# Reading the interface between a nanobody and an archaeal protease inhibitor

The target is an archaeal protein of the protease inhibitor I42 family, possibly a single domain of it. The binder is a 121-residue nanobody, numbered sequentially along its chain.

Target sequence: MPSKIELIVGEKHSLRLKGLGAAGYNWEYRIEEIEKVVSVSLDFVDDGKKTGPLPPGYSLDVLVTIEALVPGHATIQLAQQRSWEKGKHPLKKHIIEIFVKS

Starting nanobody: QVQLQESGGGLVQPGGSLRLSCAASGRTISNSDVSWFRQAPGKEREFVAVALRNSGNIFYADSVQGRFTVSRDDAKNTVYLQMNSLKPEDTAVYYCAILDRGGGDYSGWYWGQGTQVTVSS

The predicted pose of the binder on its target:
Amino acid sequence: MPSKIELIVGEKHSLRLKGLGAAGYNWEYRIEEIEKVVSVSLDFVDDGKKTGPLPPGYSLDVLVTIEALVPGHATIQLAQQRSWEKGKHPLKKHIIEIFVKS
Amino acid sequence: QVQLQESGGGLVQPGGSLRLSCAASGRTISNSDVSWFRQAPGKEREFVAVALRNSGNIFYADSVQGRFTVSRDDAKNTVYLQMNSLKPEDTAVYYCAILDRGGGDYSGWYWGQGTQVTVSS
């Protein structure tokens, strides 16, 4: 997992994270920035284009997409946690510094 | 704004059945991951089930697998939890939740107010 990413305005960068949804853990993000420098979205990677009752479980990977909007700096925190367990340590946490240039 | 309203809870005997509903406004449920959670008195809230928006796949907690079934009615913007073979251990407030996928400064879950299910003789 990178700790620093450099982007050019308009560039998208994707990161793939291991999921533990069957145990109720979900990836969540928070962005710290002074201006709206980046946009972040999460999507499950569901590779089960299968017919029939064969889910591999809820442990789907999560795709994080980061889009650079304007030059600047942002810090993205990613935490794998149960959304209802306030004050609990996340199972995993990543802090990524994003630097966007023209 | 996303708003969720659960309904269908009540008192039922062991072995009985109930169907819970989660009606959404402000967001199309067919484009959302929708989850069910429950919280018994004095206990932590626990995962029950999730229905994914993309694949339609549904995942259940081990404690309810085979007894509970999630379904969607996209025309009514509603998700259901059919609970069969209920046990006293299923007594809890049941919540539905929608995962906010992003686009803003953070992601997280929107929660309903909950509906009480009581399984007792």

The site spans the target's strand segments Asn26 to Ile31 and Leu42 to Phe44, plus nearby loops. Initially, the nanobody's CDR3 loop follows these strands, CDR2 meets the target's Asp43, Phe44, Asp46 and Leu60, and the framework rests against its Trp84.

All structures and binding outcomes here come from computation, and none from experiment. Each trial makes substitutions in the template, the best nanobody so far, and is compared with it.

## The CDR loops around the target's Tyr29, Phe44 and Asp46

What happens with Phe59Ser/Gly102Met? Predicted affinity falls sharply, and the complex cannot be modelled reliably. In the template, CDR2's Phe59 lies against the target's Leu60, while CDR3's Gly102 grazes its Tyr29 and Val40. Removing the ring or crowding the glycine's position could each be responsible.

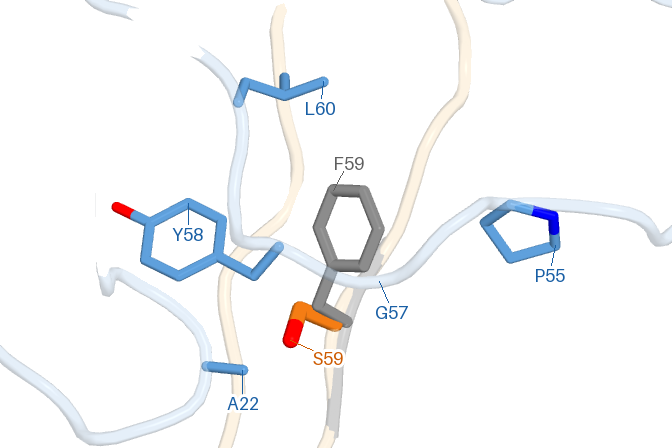
Phe59Ser overlaid on the template's pose near the target's Tyr58 and Leu60, with the old side chain gray, the new one orange and target residues blue. Each close-up shows one of several predicted models, with close polar atoms joined by dashes; the text goes by what most predictions agree on, which may be fewer bonds.

How does Gly103Gln/Trp109Tyr, in CDR3, compare? The pair is predicted to be harmless, but the template stays. Gly103 makes backbone hydrogen bonds to the target's Tyr29 and Val40, whereas glutamine only brushes Tyr29. Tyr109 gives up tryptophan's contact with the target's Ser83, but still touches Asn26 and hydrogen-bonds to it. Gains and losses may cancel.

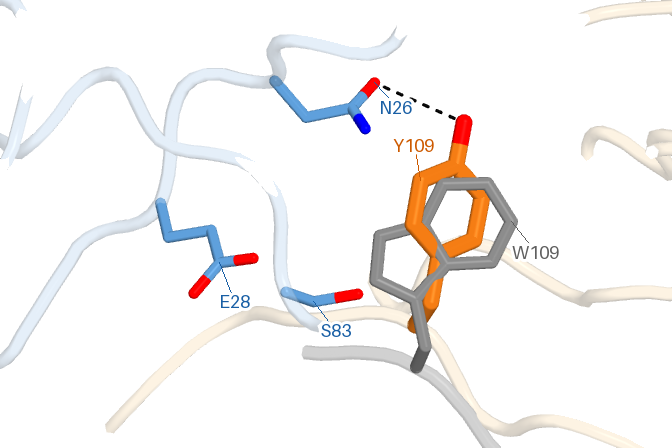
Trp109Tyr beside the target's Asn26, Glu28 and Ser83.

And Ser55Leu/Gly102Ala? This variant ranks far lower, with no dependable pose. CDR2's Ser55 hydrogen-bonds to the target's Asp46, which a leucine side chain cannot do. Alanine also adds bulk near the target's Tyr29, so the cause is ambiguous.

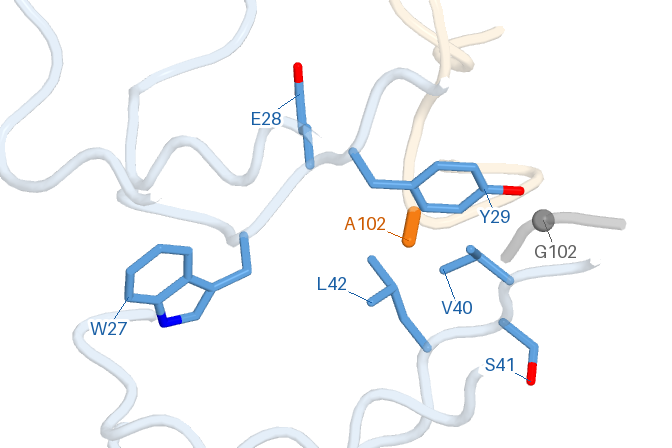
Gly102Ala overlaid on the template's pose near the target's Tyr29 and Val40.

What does Asp33Leu/Phe59Asp do? It is predicted to be very harmful, and the binder's placement becomes uncertain. CDR1's Asp33 normally touches the target's Phe44. Leucine seems a reasonable partner for that ring, while aspartate is a poor one for the target's Leu60, but neither effect is isolated.

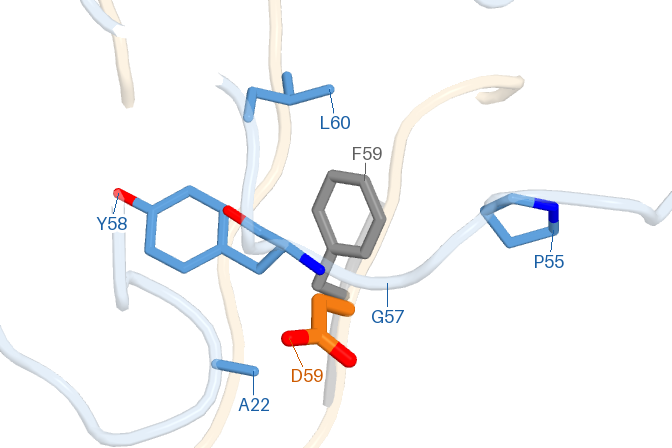
Phe59Asp overlaid on the template's pose near the target's Tyr58 and Leu60.

What about Asp33Tyr alone? Predicted affinity falls, again without a trustworthy pose. Tyrosine might stack on the target's Phe44 in principle, but the space that holds aspartate may be too small for it.

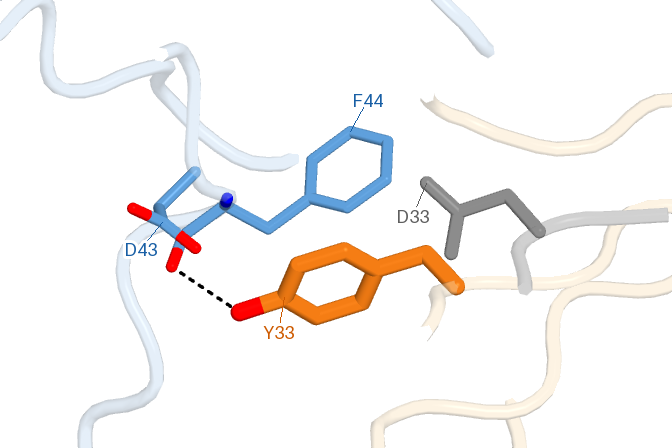
Asp33Tyr beside the target's Asp43 and Phe44.

Does Asn57His, in CDR2, make a difference? The ranking is essentially unchanged, and the template is kept. Histidine preserves asparagine's hydrogen bond to the target's Asp46 and adds packing there, while the binder's Gly103 loses its backbone bond to the target's Val40. Either polar side chain seems able to partner the carboxylate.

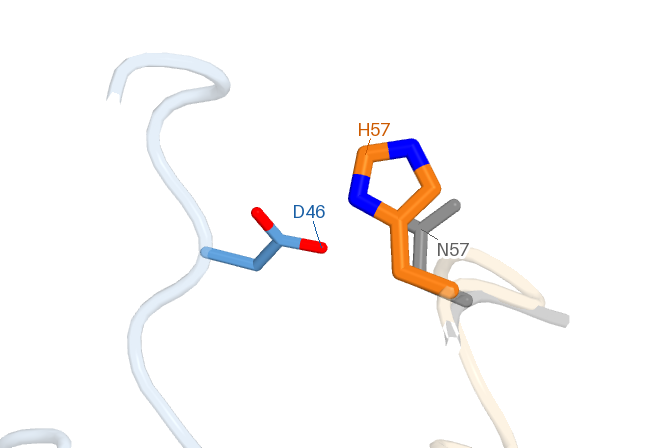
Asn57His beside the target's Asp46, with the old binder overlaid on the new pose.

Where does Ser55Phe/Gly103Thr land? It ranks much lower and yields no convincing complex. Phenylalanine lacks the hydroxyl that Ser55 offers the target's Asp46, and branched threonine may strain the backbone that meets the target's Tyr29 and Val40. Both variants with a nonpolar residue 55 fare badly, though each carries another substitution.

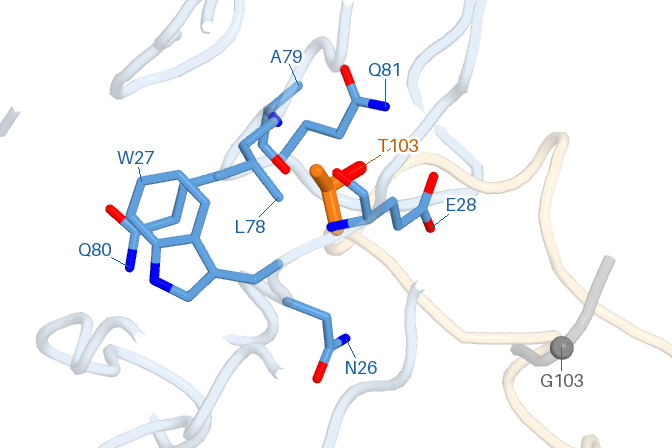
Gly103Thr overlaid on the template's pose near the target's Trp27, Glu28 and Gln80.

How does CDR2 respond to Leu52Phe? Predicted affinity drops steeply, leaving the pose unresolved. Leu52 nestles against the target's Phe44 and Leu60. Phenylalanine is also hydrophobic, so its larger, rigid shape is the likelier problem.

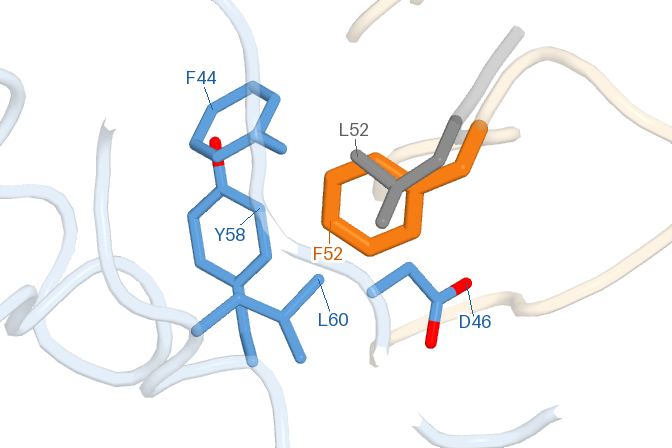
Leu52Phe overlaid on the template's pose near the target's Phe44, Asp46 and Leu60.

## CDR3 along the target's strands, and the neighboring CDR2

What follows from Asp105Tyr/Ser107Gly in CDR3? Predicted affinity rises greatly, and this variant becomes the template. Asp105 sits near the target's Glu33, a like charge. Tyrosine removes that repulsion and packs on the target's Ile31 and Glu33, keeping the backbone bond to Ile31. Gly107 retains backbone pairing with the target's Tyr29 but sheds serine's other contacts with it.

Elsewhere, the binder's Gly104 and Tyr106 gain hydrogen bonds to the target's Lys36 and Glu28, while some contacts with its Tyr29, Leu42 and Trp84 disappear. Charge relief is a plausible explanation, but the credit belongs to the pair.

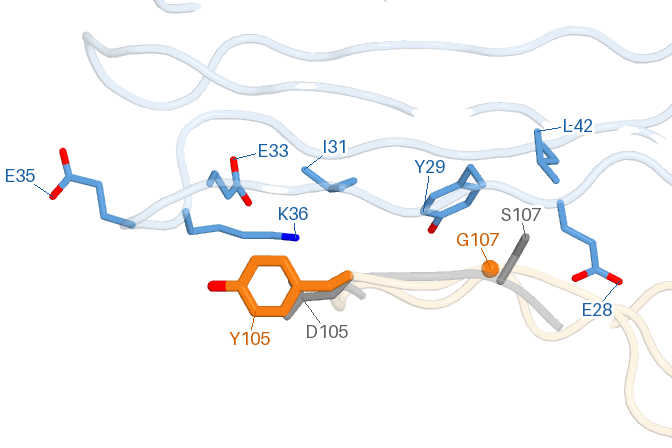
Asp105Tyr/Ser107Gly beside the target's Tyr29, Ile31, Glu33 and Lys36.

What is the effect of Arg101Leu? It is predicted to be harmful. This CDR3 arginine forms a salt bridge with the target's Asp43 and hydrogen-bonds to the backbone of its Leu42. Leucine makes no lasting contact, and extra packing by the binder's Leu99 apparently fails to compensate.

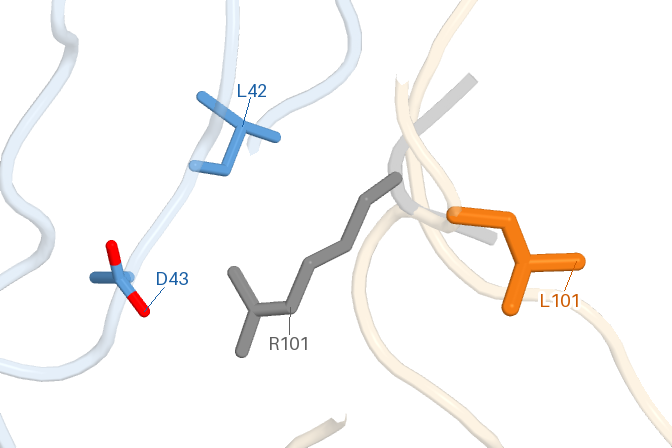
Arg101Leu beside the target's Leu42 and Asp43.

How does Arg53Asn/Gly107Ser fare? It ranks far below the template. Asparagine loses the salt bridge from CDR2's Arg53 to the target's Asp43, while serine recovers its earlier contacts with the target's Tyr29. The binder also loses contacts with the target's Lys50 and Leu54. The missing charge may matter, but so may the return of serine.

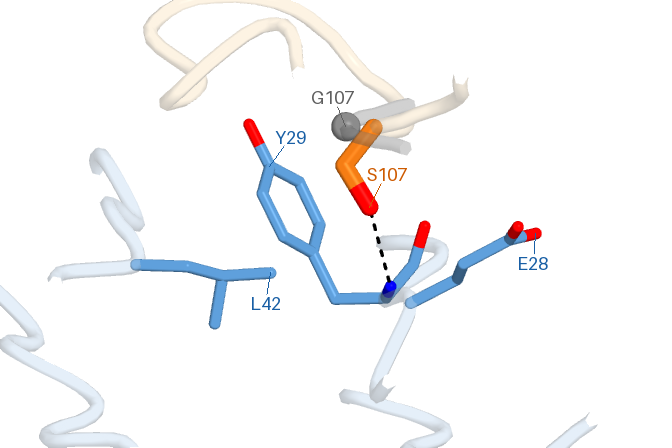
Gly107Ser beside the target's Glu28, Tyr29 and Leu42.

What does Phe59Trp bring? Predicted affinity falls. In this template, Phe59 touches the target's Asp46, Lys50, Leu54 and Leu60, whereas tryptophan keeps only Lys50 and Leu54. The larger ring appears to fit this surface less well.

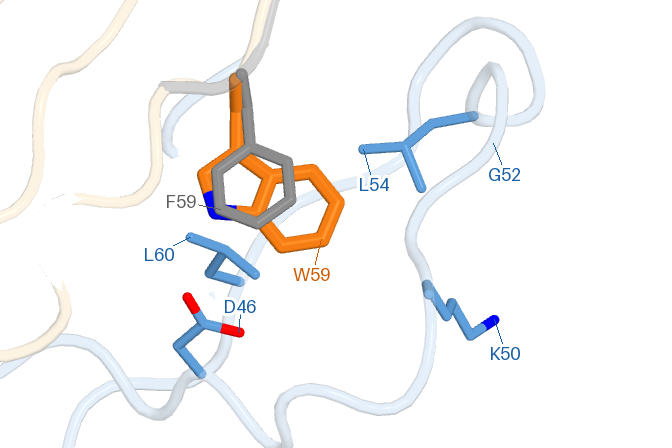
Phe59Trp among the target's Asp46, Lys50, Leu54 and Leu60.

And Leu99Phe, at the base of CDR3? This substitution is predicted to be helpful and enters the template. Leucine packs against the target's Leu42, and phenylalanine reaches its Tyr29 as well, probably filling the space between them. The binder's Phe37 and Gln65 also gain contacts with the target's Trp84 and Gly52, and its Trp109 gains a backbone hydrogen bond to the target's Glu28.

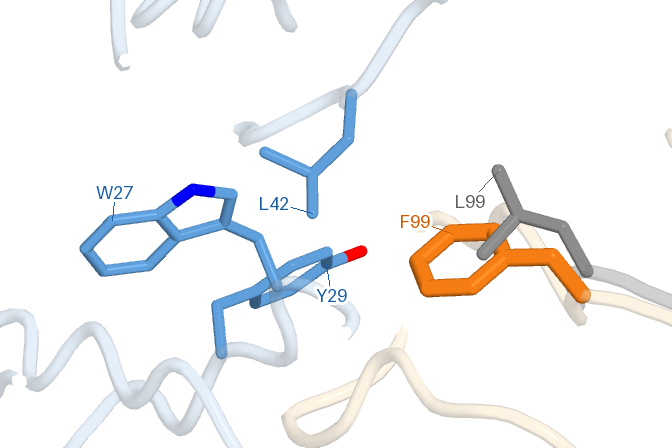
Leu99Phe beside the target's Trp27, Tyr29 and Leu42.

## Polar contacts and turns in CDR3 and CDR2

What comes of Arg101Met/Tyr105Trp? Predicted affinity falls a long way. Methionine loses arginine's hydrogen bond to the target's Leu42, touching its Ser41 and Tyr29 instead. Tryptophan keeps the backbone bond to the target's Ile31 but loses tyrosine's packing on Glu33 and Lys36. Either loss could contribute.

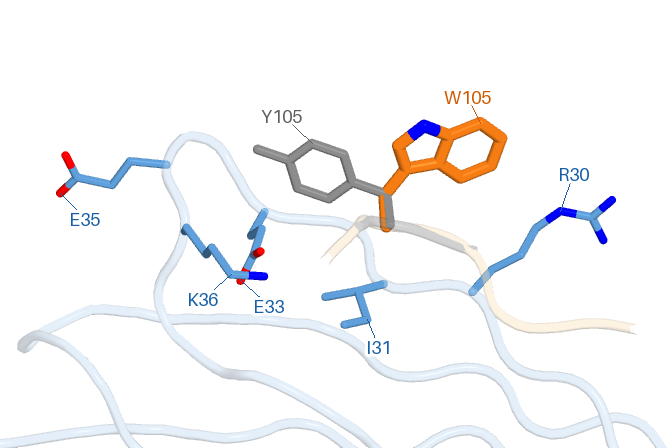
Tyr105Trp beside the target's Ile31, Glu33 and Lys36.

How does Tyr106Arg behave? It is predicted to be strongly harmful. Tyr106 hydrogen-bonds to the target's Glu28, so arginine might seem a natural partner for that acid. Instead it lies against the target's Arg30, and the lost bond and like-charge repulsion probably both count.

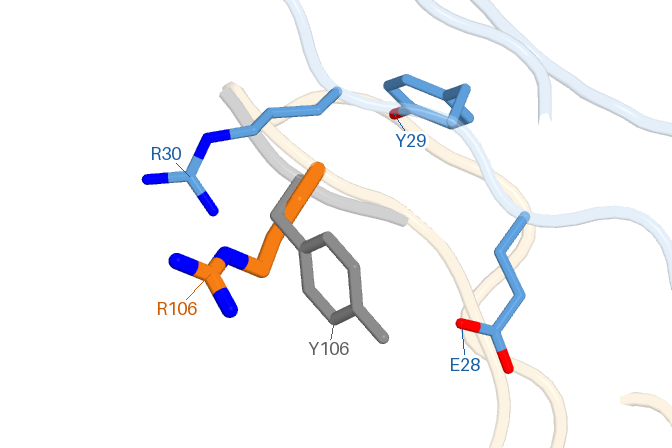
Tyr106Arg beside the target's Glu28, Tyr29 and Arg30.

Does Gly56Asn, in CDR2, matter? The variant ranks lower. Glycine only skims the target's Thr51, asparagine finds no stable partner, and the binder's Gln65 loses touch with the target's Gly52. These contacts explain little, though the turn may favor glycine's flexibility.

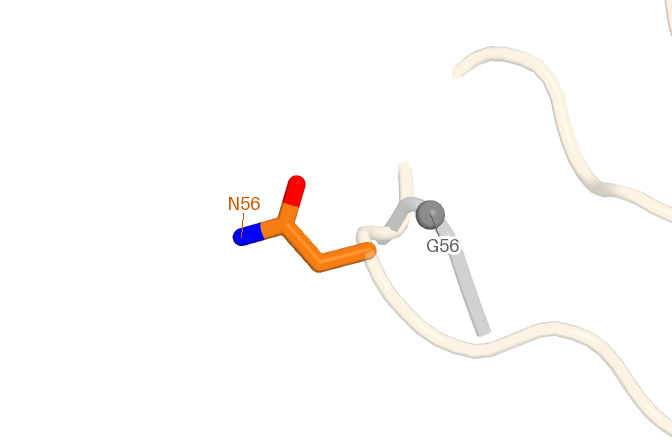
Gly56Asn, with no target residue near enough to be drawn.

What happens with Ser55Asp/Gly107His? Predicted affinity plunges, and no reliable pose emerges. Aspartate would put a negative charge where Ser55 hydrogen-bonds to the target's Asp46. Histidine adds bulk where Gly107 pairs with the backbone of the target's Tyr29. The two effects cannot be separated.

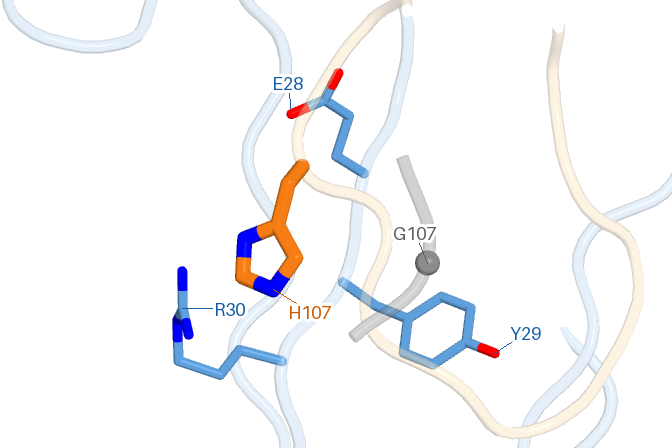
Gly107His overlaid on the template's pose near the target's Glu28, Tyr29 and Arg30.

## The whole interface

The best design carries Leu99Phe/Asp105Tyr/Ser107Gly. Its predicted affinity is far above that of the starting nanobody, and its interface is modelled with moderate confidence.

Final nanobody: QVQLQESGGGLVQPGGSLRLSCAASGRTISNSDVSWFRQAPGKEREFVAVALRNSGNIFYADSVQGRFTVSRDDAKNTVYLQMNSLKPEDTAVYYCAIFDRGGGYYGGWYWGQGTQVTVSS

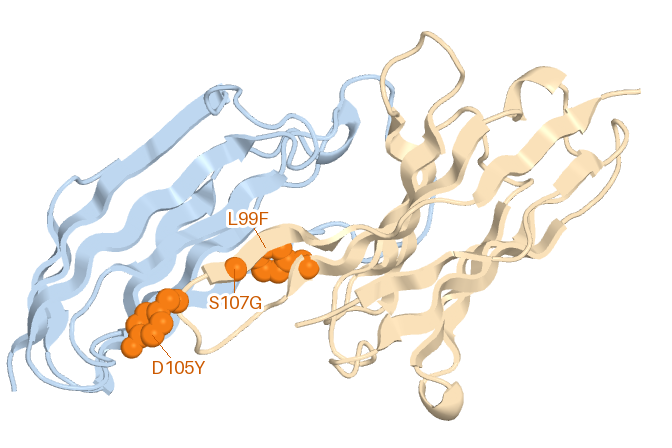
The final complex, with the target pale blue, the binder pale orange and side chains that differ from the start as orange spheres.

Along the target's strands, the predictions favor a CDR3 that pairs its backbone with Tyr29 and Ile31. The binder's Phe99 bridges the target's Tyr29 and Leu42, and its Tyr106 hydrogen-bonds to the target's Glu28. Uncharged Tyr105 and compact Gly107 are favored as a pair.

Around the target's Asp43 and Asp46, the predictions favor positive charges and hydrogen-bond donors: binder Arg101, and asparagine or histidine at 57. Arg53 and Ser55 fit this pattern, although neither is tested alone. The target's Phe44, Leu54 and Leu60 suit closely fitting hydrophobic groups, supplied by the binder's Leu52 and Phe59. Framework contacts with the target's Trp84 complete the interface but remain untested.

The predictions discourage larger rings at binder positions 33, 52 and 59, asparagine in place of Gly56, and positive charge beside the target's Arg30. Less certainly, they also argue against acidic side chains facing the target's Glu33 or Asp46.